# A nanobody against the single-stranded DNA-binding protein of Adonisia turfae

The nanobody covered a stretch of β-strands on the single-stranded DNA-binding protein of Adonisia turfae, where charged side chains lay beside aromatic and aliphatic ones.

Target sequence: MMNQPNKRTHLIATNNTVILIGNLGDDPKTYVKNGNIFVRLSLATTDSYKDAETGAWMKRKPIWHTVFINSKSVQEYALRFKKGDRIKVTASMSYRRSTISAKGYAQTFTEAVITASRIEDASIPKAQNDAQDIA

Starting nanobody: EVQLVESGGGLVQAGGSLRLFCAASGFTVSNSFMAWLRQAPGKRREWVALITSGGNKYYADSVKDRFTISRDNAKNTVSLQMNSLKPEDTAIYFCARLNDGGITLWGQGTQVTVSS

Here is the predicted structure of the unmutated complex.
Amino acid sequence: MMNQPNKRTHLIATNNTVILIGNLGDDPKTYVKNGNIFVRLSLATTDSYKDAETGAWMKRKPIWHTVFINSKSVQEYALRFKKGDRIKVTASMSYRRSTISAKGYAQTFTEAVITASRIEDASIPKAQNDAQDIA
Amino acid sequence: EVQLVESGGGLVQAGGSLRLFCAASGFTVSNSFMAWLRQAPGKRREWVALITSGGNKYYADSVKDRFTISRDNAKNTVSLQMNSLKPEDTAIYFCARLNDGGITLWGQGTQVTVSS
């Protein structure tokens, strides 16, 4: 871990970090839940690969992520972005689980929850990349 | 008042289709895992389909490719499109809400009867 630990803590370092770099599928949306404000992002990450037969660069289907923002300062910054903007999200993972039980079986359903602690502009500077096309 | 109300059940010939609806009041369906379960005469209640708060959909093997769960956030409803119905699908169908501890709310159920 490259980050310095908190100066006033005896905590053993742990890491729960997800980094996503991709494009917004919609403008950030603000919601109120139980009197608290949260922001939700829809973010697409799209992998590329080189087709062995044609030599052309191909795109896989986008993977869509729902990202929540609870911190007011991070919300305020995130709301400056618009659909299509390229951003970097630093987040933590948690899981929402639920189980349906009956005699003789149980079925568990799990959904990942991505909560952002940091949002950064990841657009490509025009002066350096006039010829580059990034999705 | 927090409740779930199912509708759309009835009698249908084998091979036919029905669409079930579940209207929720007192909470927002998109904030919860929502499921359809069914109970046939003399059998245990079984899970049929589930939609997560994020919109991922899951189906029991017996209904996969025949049933489709959907959510309409504007109407605050969950639905179950049932195609290619078989006599084995005859049951009372229940809508349910789930949280971390399992099912927290049930509807009263709607009867589906599939005749041969």

Residues are numbered sequentially along each chain, without an antibody numbering scheme. All structures and binding outcomes described here were computed, and none was measured.

At the outset, binder Phe33, Trp47, Leu50 and Tyr58 gathered around target Phe109, while binder Thr52, Ser53 and Gly54 hydrogen-bonded to target Glu111. CDR3 lay along target Ser98 and Ile100. Each step was compared with the reference, the best design up to that point.

## Step 1: F33E/G55Y

The prediction placed F33E/G55Y below the reference. Phe33 in CDR1 had rested against target Arg96, Ser98, Phe109 and Glu111, whereas Gly55 in CDR2 only grazed Glu111. The variant could not be positioned reliably. Replacing a ring with an acid beside Glu111 may have been costly.

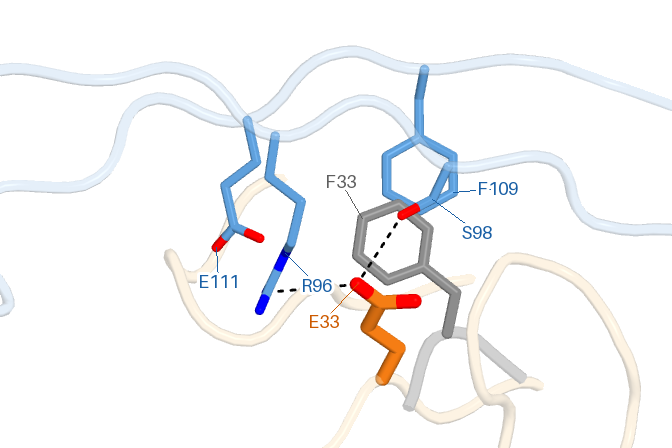
F33E beside target Arg96, Ser98, Phe109 and Glu111, with the old side chain gray, the new one orange and target residues blue. Dashes in these pictures mark polar contacts in a single prediction; the text goes by what most predictions agree on, which may be fewer bonds.

## Step 2: T28A/S30Y

T28A/S30Y was a predicted gain for binding and became the reference. Neither CDR1 position had made steady contact, and Ala28 still made none. Tyr30, however, met target Tyr31 and Phe38, and its backbone hydrogen-bonded to Arg40. The backbones of binder Asn31 and Ser53 gained bonds to Arg96 and Arg40, respectively, suggesting that the pair extended the interface.

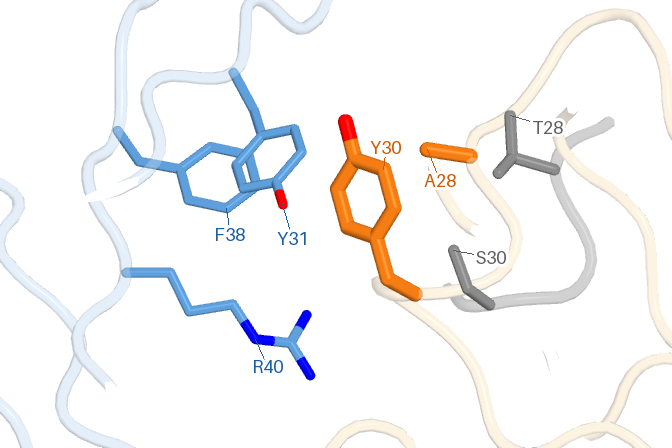
T28A/S30Y with target Tyr31, Phe38 and Arg40.

## Step 3: Y30H/D100N

For Y30H/D100N, the forecast was much weaker binding. Histidine replaced the larger ring that had met target Tyr31 and Phe38, and asparagine neutralized Asp100 in CDR3, which had only brushed target Arg97 and Ser98. No dependable complex emerged to distinguish their effects.

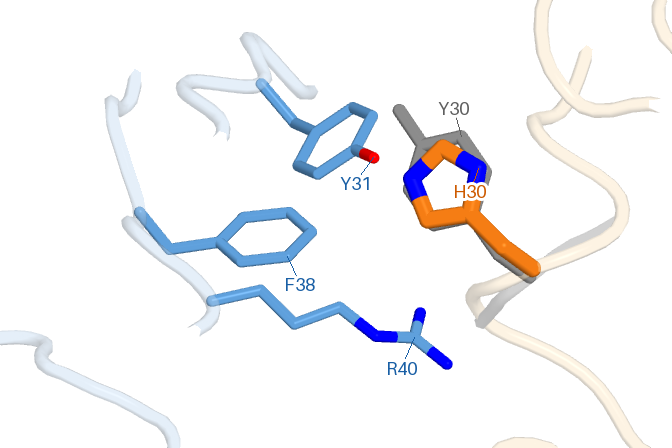
Y30H laid onto the earlier pose, with target Tyr31, Phe38 and Arg40.

## Step 4: Y58E/D100Y

Modelling put Y58E/D100Y far below the reference, with no trustworthy binding mode. Tyr58 in CDR2 had leaned on target Phe109, a nonpolar partner ill suited to glutamate. Binder Asp100 also lost its charge again, so either mutation could have been responsible.

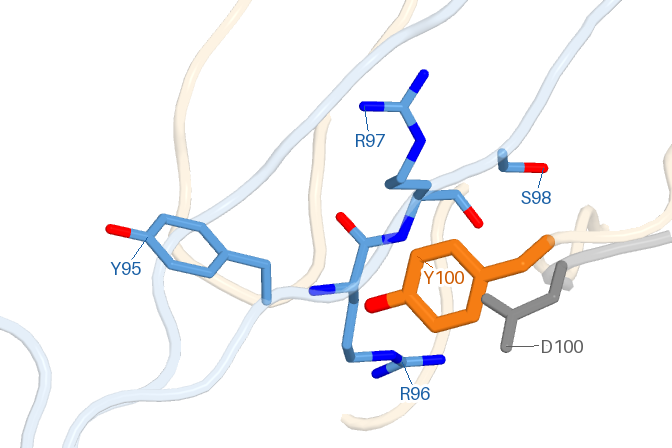
D100Y laid onto the earlier pose, with target Tyr95, Arg96, Arg97 and Ser98.

## Step 5: S32D/S53F

S32D/S53F brought a computed gain and became the reference. In CDR1, Ser32 had hardly reached target Arg96, but Asp32 formed a salt bridge with it. In CDR2, Phe53 gave up serine's hydrogen bonds to Arg96 and Glu111, kept the backbone bond to Arg40, and settled against Phe68, Arg96, Glu111 and Val113.

Binder Asn56 also gained a hydrogen bond to Glu111, and Asp100 one to the Arg97 backbone. Charge pairing and added nonpolar burial may both have helped.

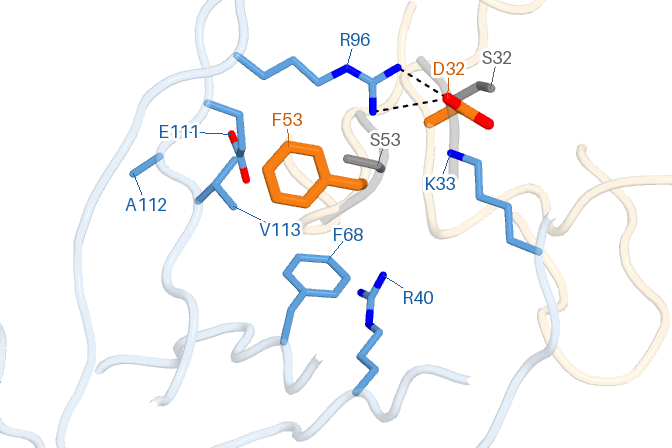
S32D/S53F with target Lys33, Arg40, Phe68, Arg96, Glu111 and Val113.

## Step 6: Y30S/F53G

Weaker binding was the expectation for Y30S/F53G. Binder Ser30 still touched target Tyr31 but lost Arg40. Gly53 offered only a backbone bond to Glu111, and the new bonds from binder Asn56 and Asp100 disappeared. Uncovering target Phe68 and Val113 plausibly contributed.

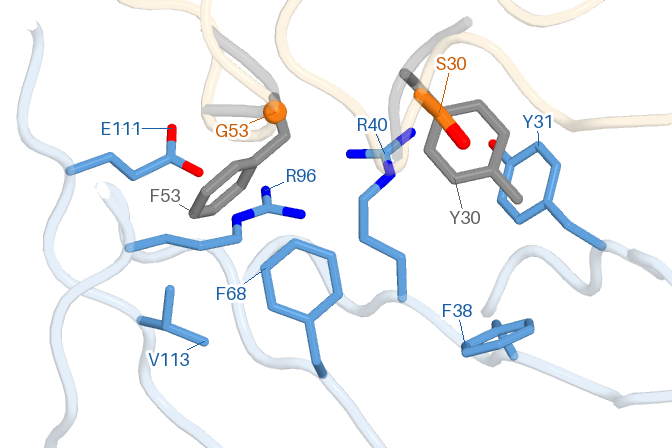
Y30S/F53G with target Tyr31, Arg40, Phe68, Arg96, Glu111 and Val113.

## Step 7: F33D/F53S

F33D/F53S ranked far below the reference in the prediction, and its placement was uncertain. Small polar side chains replaced both binder rings that had lain against target Arg96 and Glu111, probably sacrificing much of the buried surface.

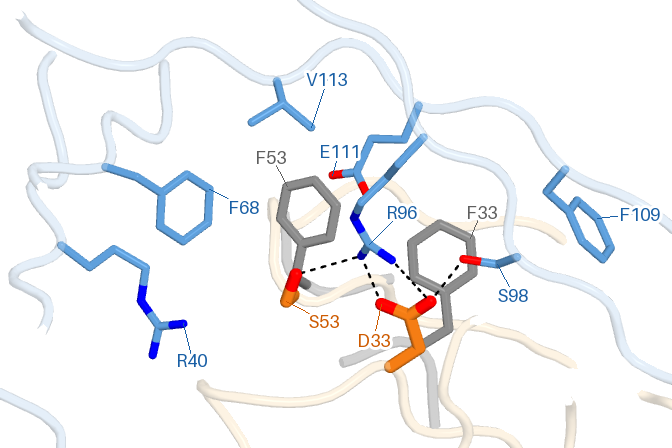
F33D/F53S with target Phe68, Arg96, Ser98, Phe109, Glu111 and Val113.

## Step 8: Y30S/Y58L

Y30S/Y58L was a large predicted loss and yielded no credible complex. It removed the binder rings beside target Tyr31 and Phe109. Leucine kept position 58 hydrophobic, but may have lacked the reach or flat face of tyrosine.

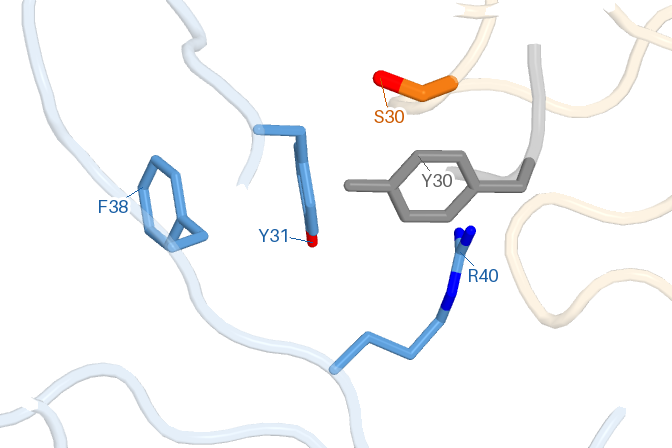
Y30S with target Tyr31, Phe38 and Arg40.

## Step 9: L50R/F53N

The outlook for L50R/F53N was much poorer predicted binding, with no settled orientation. Leu50 in CDR2 had touched target Phe109, and arginine brought a long, charged chain into that nonpolar cluster. Asn53 meanwhile offered less to cover target Phe68 and Val113.

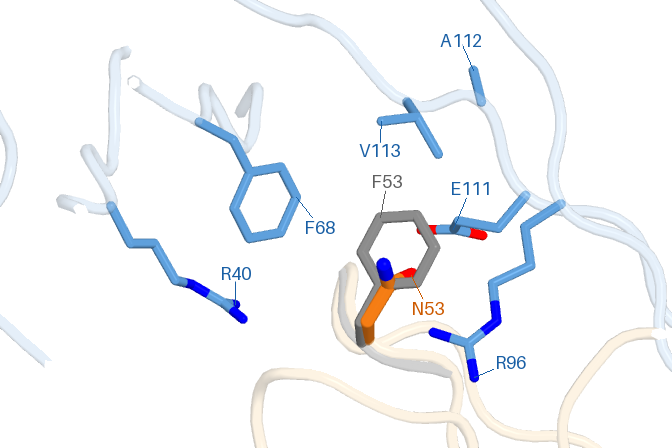
F53N laid onto the earlier pose, with target Arg40, Phe68, Arg96, Glu111 and Val113.

## Step 10: Y30F/G54A

The calculation placed Y30F/G54A below the reference. Binder Phe30 kept target Tyr31 but lost Arg40. Ala54 retained the backbone bond to Glu111, added one to Thr66, and touched Thr66, Phe68 and Glu111, while binder Asn73 reached Tyr31. These added contacts left the decline without a clear explanation.

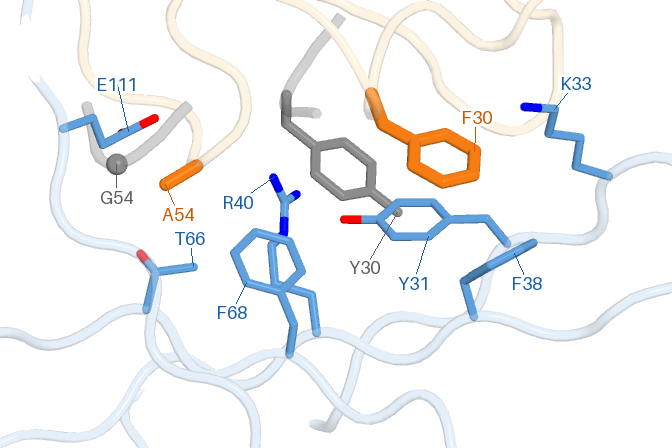
Y30F/G54A with target Tyr31, Arg40, Thr66, Phe68 and Glu111.

## Step 11: F53S/G54P

F53S/G54P was a heavy modelled loss, and no reliable structure resulted. Serine removed the ring over target Phe68 and Val113. Proline, which lacks an amide hydrogen and restricts the backbone, may have disrupted the CDR2 turn where Gly54 had bonded to Glu111.

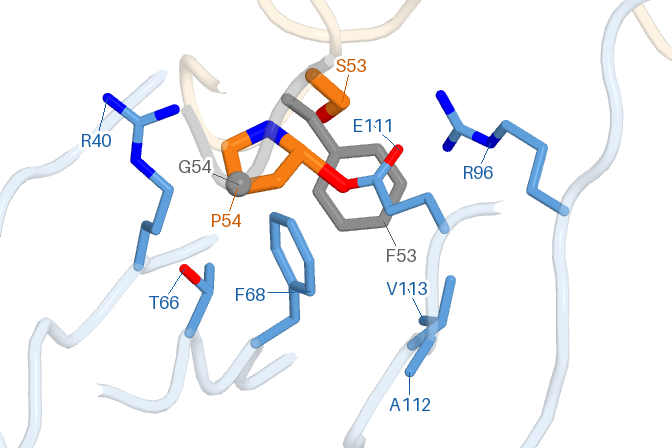
F53S/G54P with target Arg40, Thr66, Phe68, Arg96, Glu111 and Val113.

## Step 12: Y30Q/F53E

For Y30Q/F53E, the prediction was weaker binding. Binder Gln30 kept only target Tyr31. Glu53 retained Arg40 and Phe68 and formed a salt bridge with Arg96, but lost Val113 and Glu111. Binder Asn31 gained target Lys33 and binder Ile103 met target Ile100, while Asp100 lost its bond to Arg97. The new contacts apparently did not repay the loss of two rings.

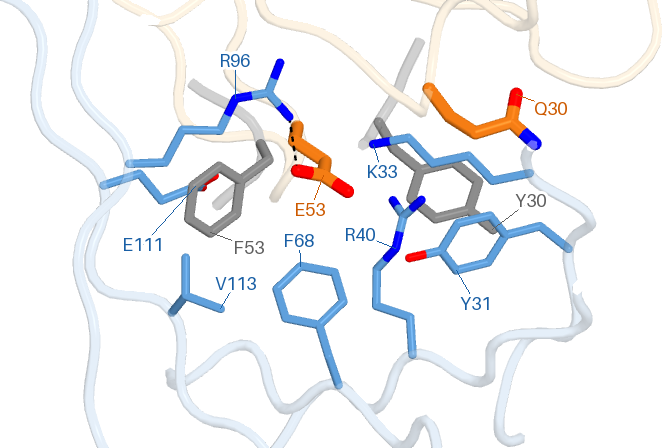
Y30Q/F53E with target Tyr31, Lys33, Arg40, Phe68, Arg96 and Val113.

## Step 13: F33Q/F53W

Computation put F33Q/F53W far below the reference and left its position unresolved. Glutamine removed the binder ring beside target Phe109, and tryptophan may have been too bulky for the space by Phe68 and Val113. Neither effect was isolated.

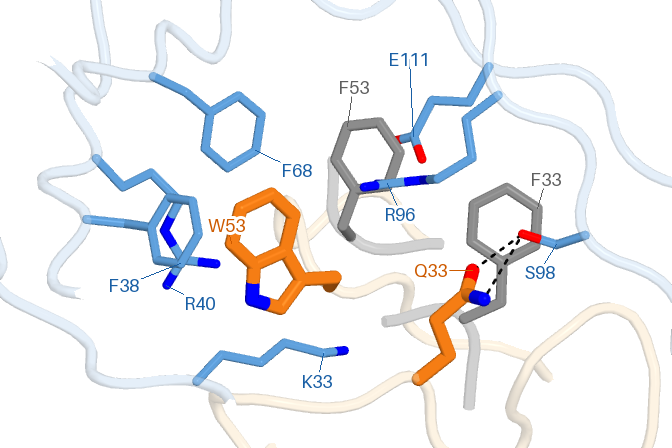
F33Q/F53W with target Arg40, Phe68, Arg96, Ser98 and Glu111.

## Step 14: Y30S/N31I

Y30S/N31I was a predicted gain and became the reference. Binder Ser30 hydrogen-bonded to target Tyr31 and kept the backbone bond to Arg40. Where Asn31 had touched target Phe38, Ile31 lay against Tyr31 and Lys33, preserving the backbone bond to Arg96. Binder Asp100 lost its bond to Arg97.

Isoleucine may have taken over the nonpolar role of the departed tyrosine. Evidently position 30 did not always need a ring.

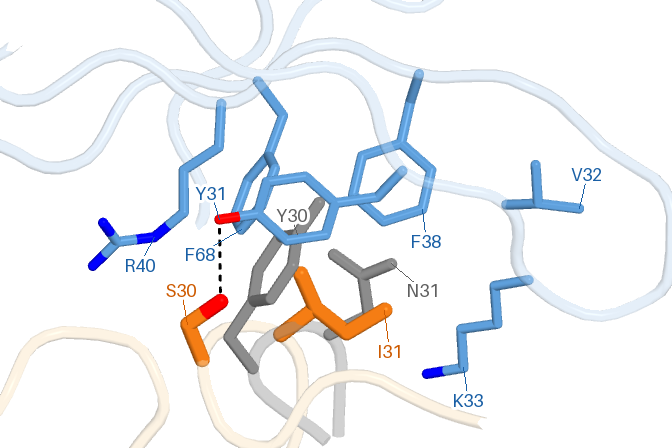
Y30S/N31I with target Tyr31, Lys33, Phe38 and Arg40.

## Step 15: D32W/T52Y

Far weaker binding was expected of D32W/T52Y, which found no convincing placement. Binder Asp32 had by now paired with both target Lys33 and Arg96, and Thr52 had hydrogen-bonded to Glu111. Large aromatics removed the charge and probably crowded these close polar contacts.

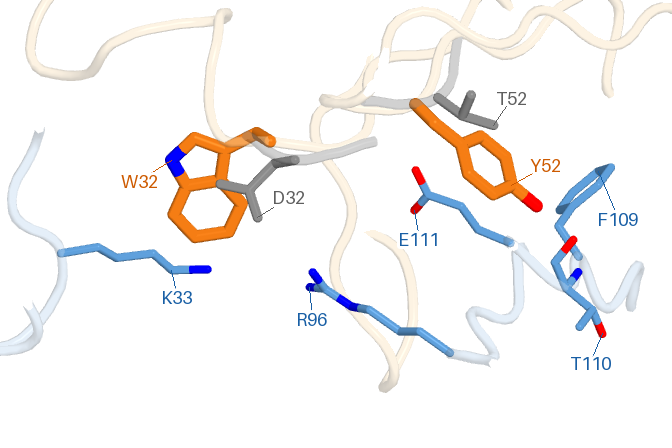
D32W/T52Y with target Lys33, Arg96, Phe109 and Glu111.

## Step 16: G55N/L98Q

The model ranked G55N/L98Q far below the reference. Binder Asn55 made no lasting contact. In CDR3, Gln98 still touched target Ile100, as leucine had, and hydrogen-bonded to Ser98 and the Thr99 backbone. Binder Asp100 regained Arg97, but Ser30 lost its bond to Tyr31 and Arg44 its contact with Lys103. The contacts did not account for so large a drop, though burying a polar amide or losing glycine's flexibility might have.

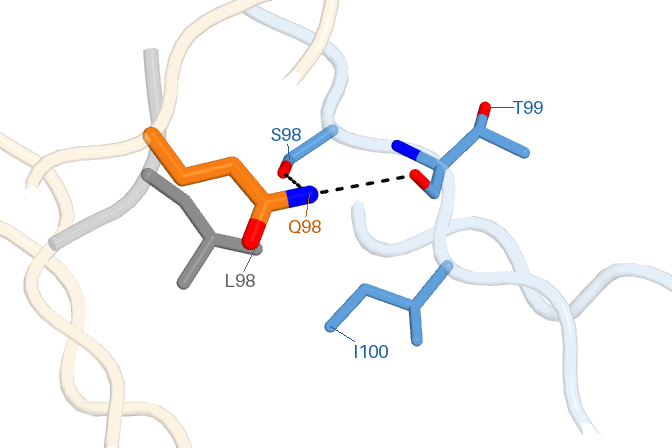
L98Q with target Ser98, Thr99 and Ile100.

## Step 17: F33D/F53N

F33D/F53N was a large computed loss. Binder Asp33 formed a salt bridge with target Arg96 and a hydrogen bond to Ser98, but no longer touched Phe109 or Glu111. Asn53 kept only Arg40 and Phe68. Binder Gly54 and Asn56 gained contacts with Thr66 and Glu111, respectively, while CDR1 lost links to Tyr31 and the Ile31 bond to Arg96. Polar pairing seemed a poor substitute for aromatic packing.

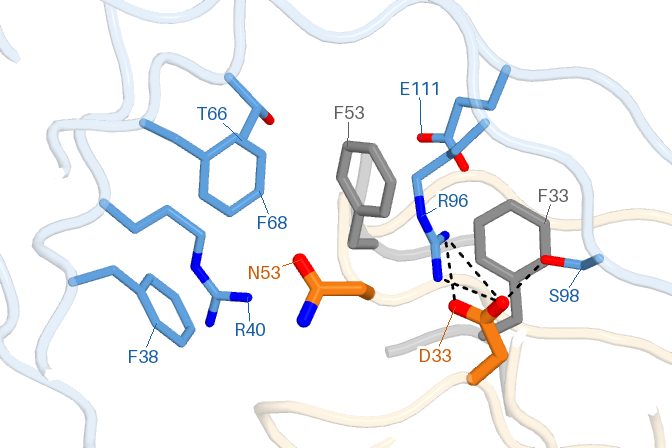
F33D/F53N with target Arg40, Thr66, Phe68, Arg96, Ser98 and Glu111.

## Step 18: T52K/N99H

The forecast for T52K/N99H was much weaker binding, without a reliable complex. Lysine complemented target Glu111 in charge but may have been too long for the place of binder Thr52. Asn99 in CDR3 had bonded to target Ser98 through its backbone, so the part played by histidine remained unclear.

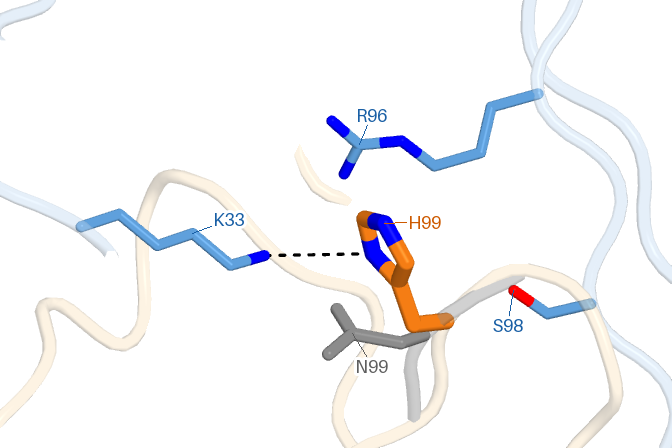
N99H with target Lys33, Arg96 and Ser98.

## What the target favored

The best design came from step 14 and carried T28A/N31I/S32D/S53F, with position 30 back at serine. Its predicted binding ranked far above that of the start, and its interface was modelled with moderate confidence.

Final nanobody: EVQLVESGGGLVQAGGSLRLFCAASGFAVSIDFMAWLRQAPGKRREWVALITFGGNKYYADSVKDRFTISRDNAKNTVSLQMNSLKPEDTAIYFCARLNDGGITLWGQGTQVTVSS

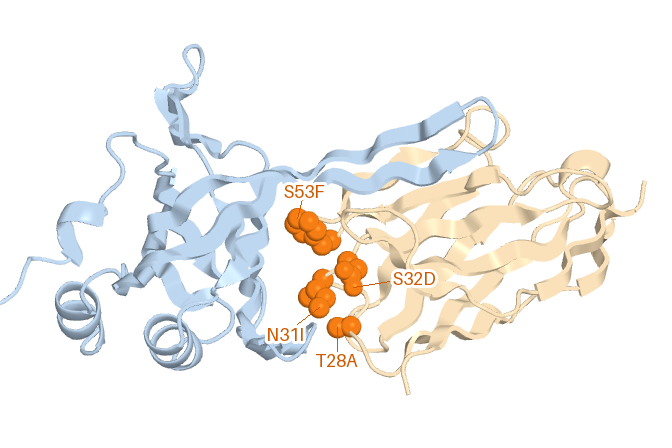
The final complex, with the target pale blue, the binder pale orange and side chains that differ from the start as orange spheres.

Because mutations came in pairs, preferences at single positions remain inferences. The predictions favored phenylalanine at binder position 53, over target Phe68 and Val113, and retention of Phe33, Leu50 and Tyr58 around target Phe109. Binder Trp47, never varied, completed that cluster, and Leu98 lay against target Ile100.

In CDR1, the favored combination put Ala28, Ser30 and a hydrophobic Ile31 against target Tyr31, with an acidic Asp32 between target Lys33 and Arg96. Binder Asp100 also paired with Arg96 in the final model. Target Glu111 was best served by compact partners: Thr52, the Gly54 backbone and Asn56.

The predictions disfavored variants that made the hydrophobic contacts polar, enlarged binder position 32 or 52, or replaced Gly54 or Gly55. Extra hydrogen bonds and salt bridges did not rescue designs that gave up the binder's rings at positions 33 or 53.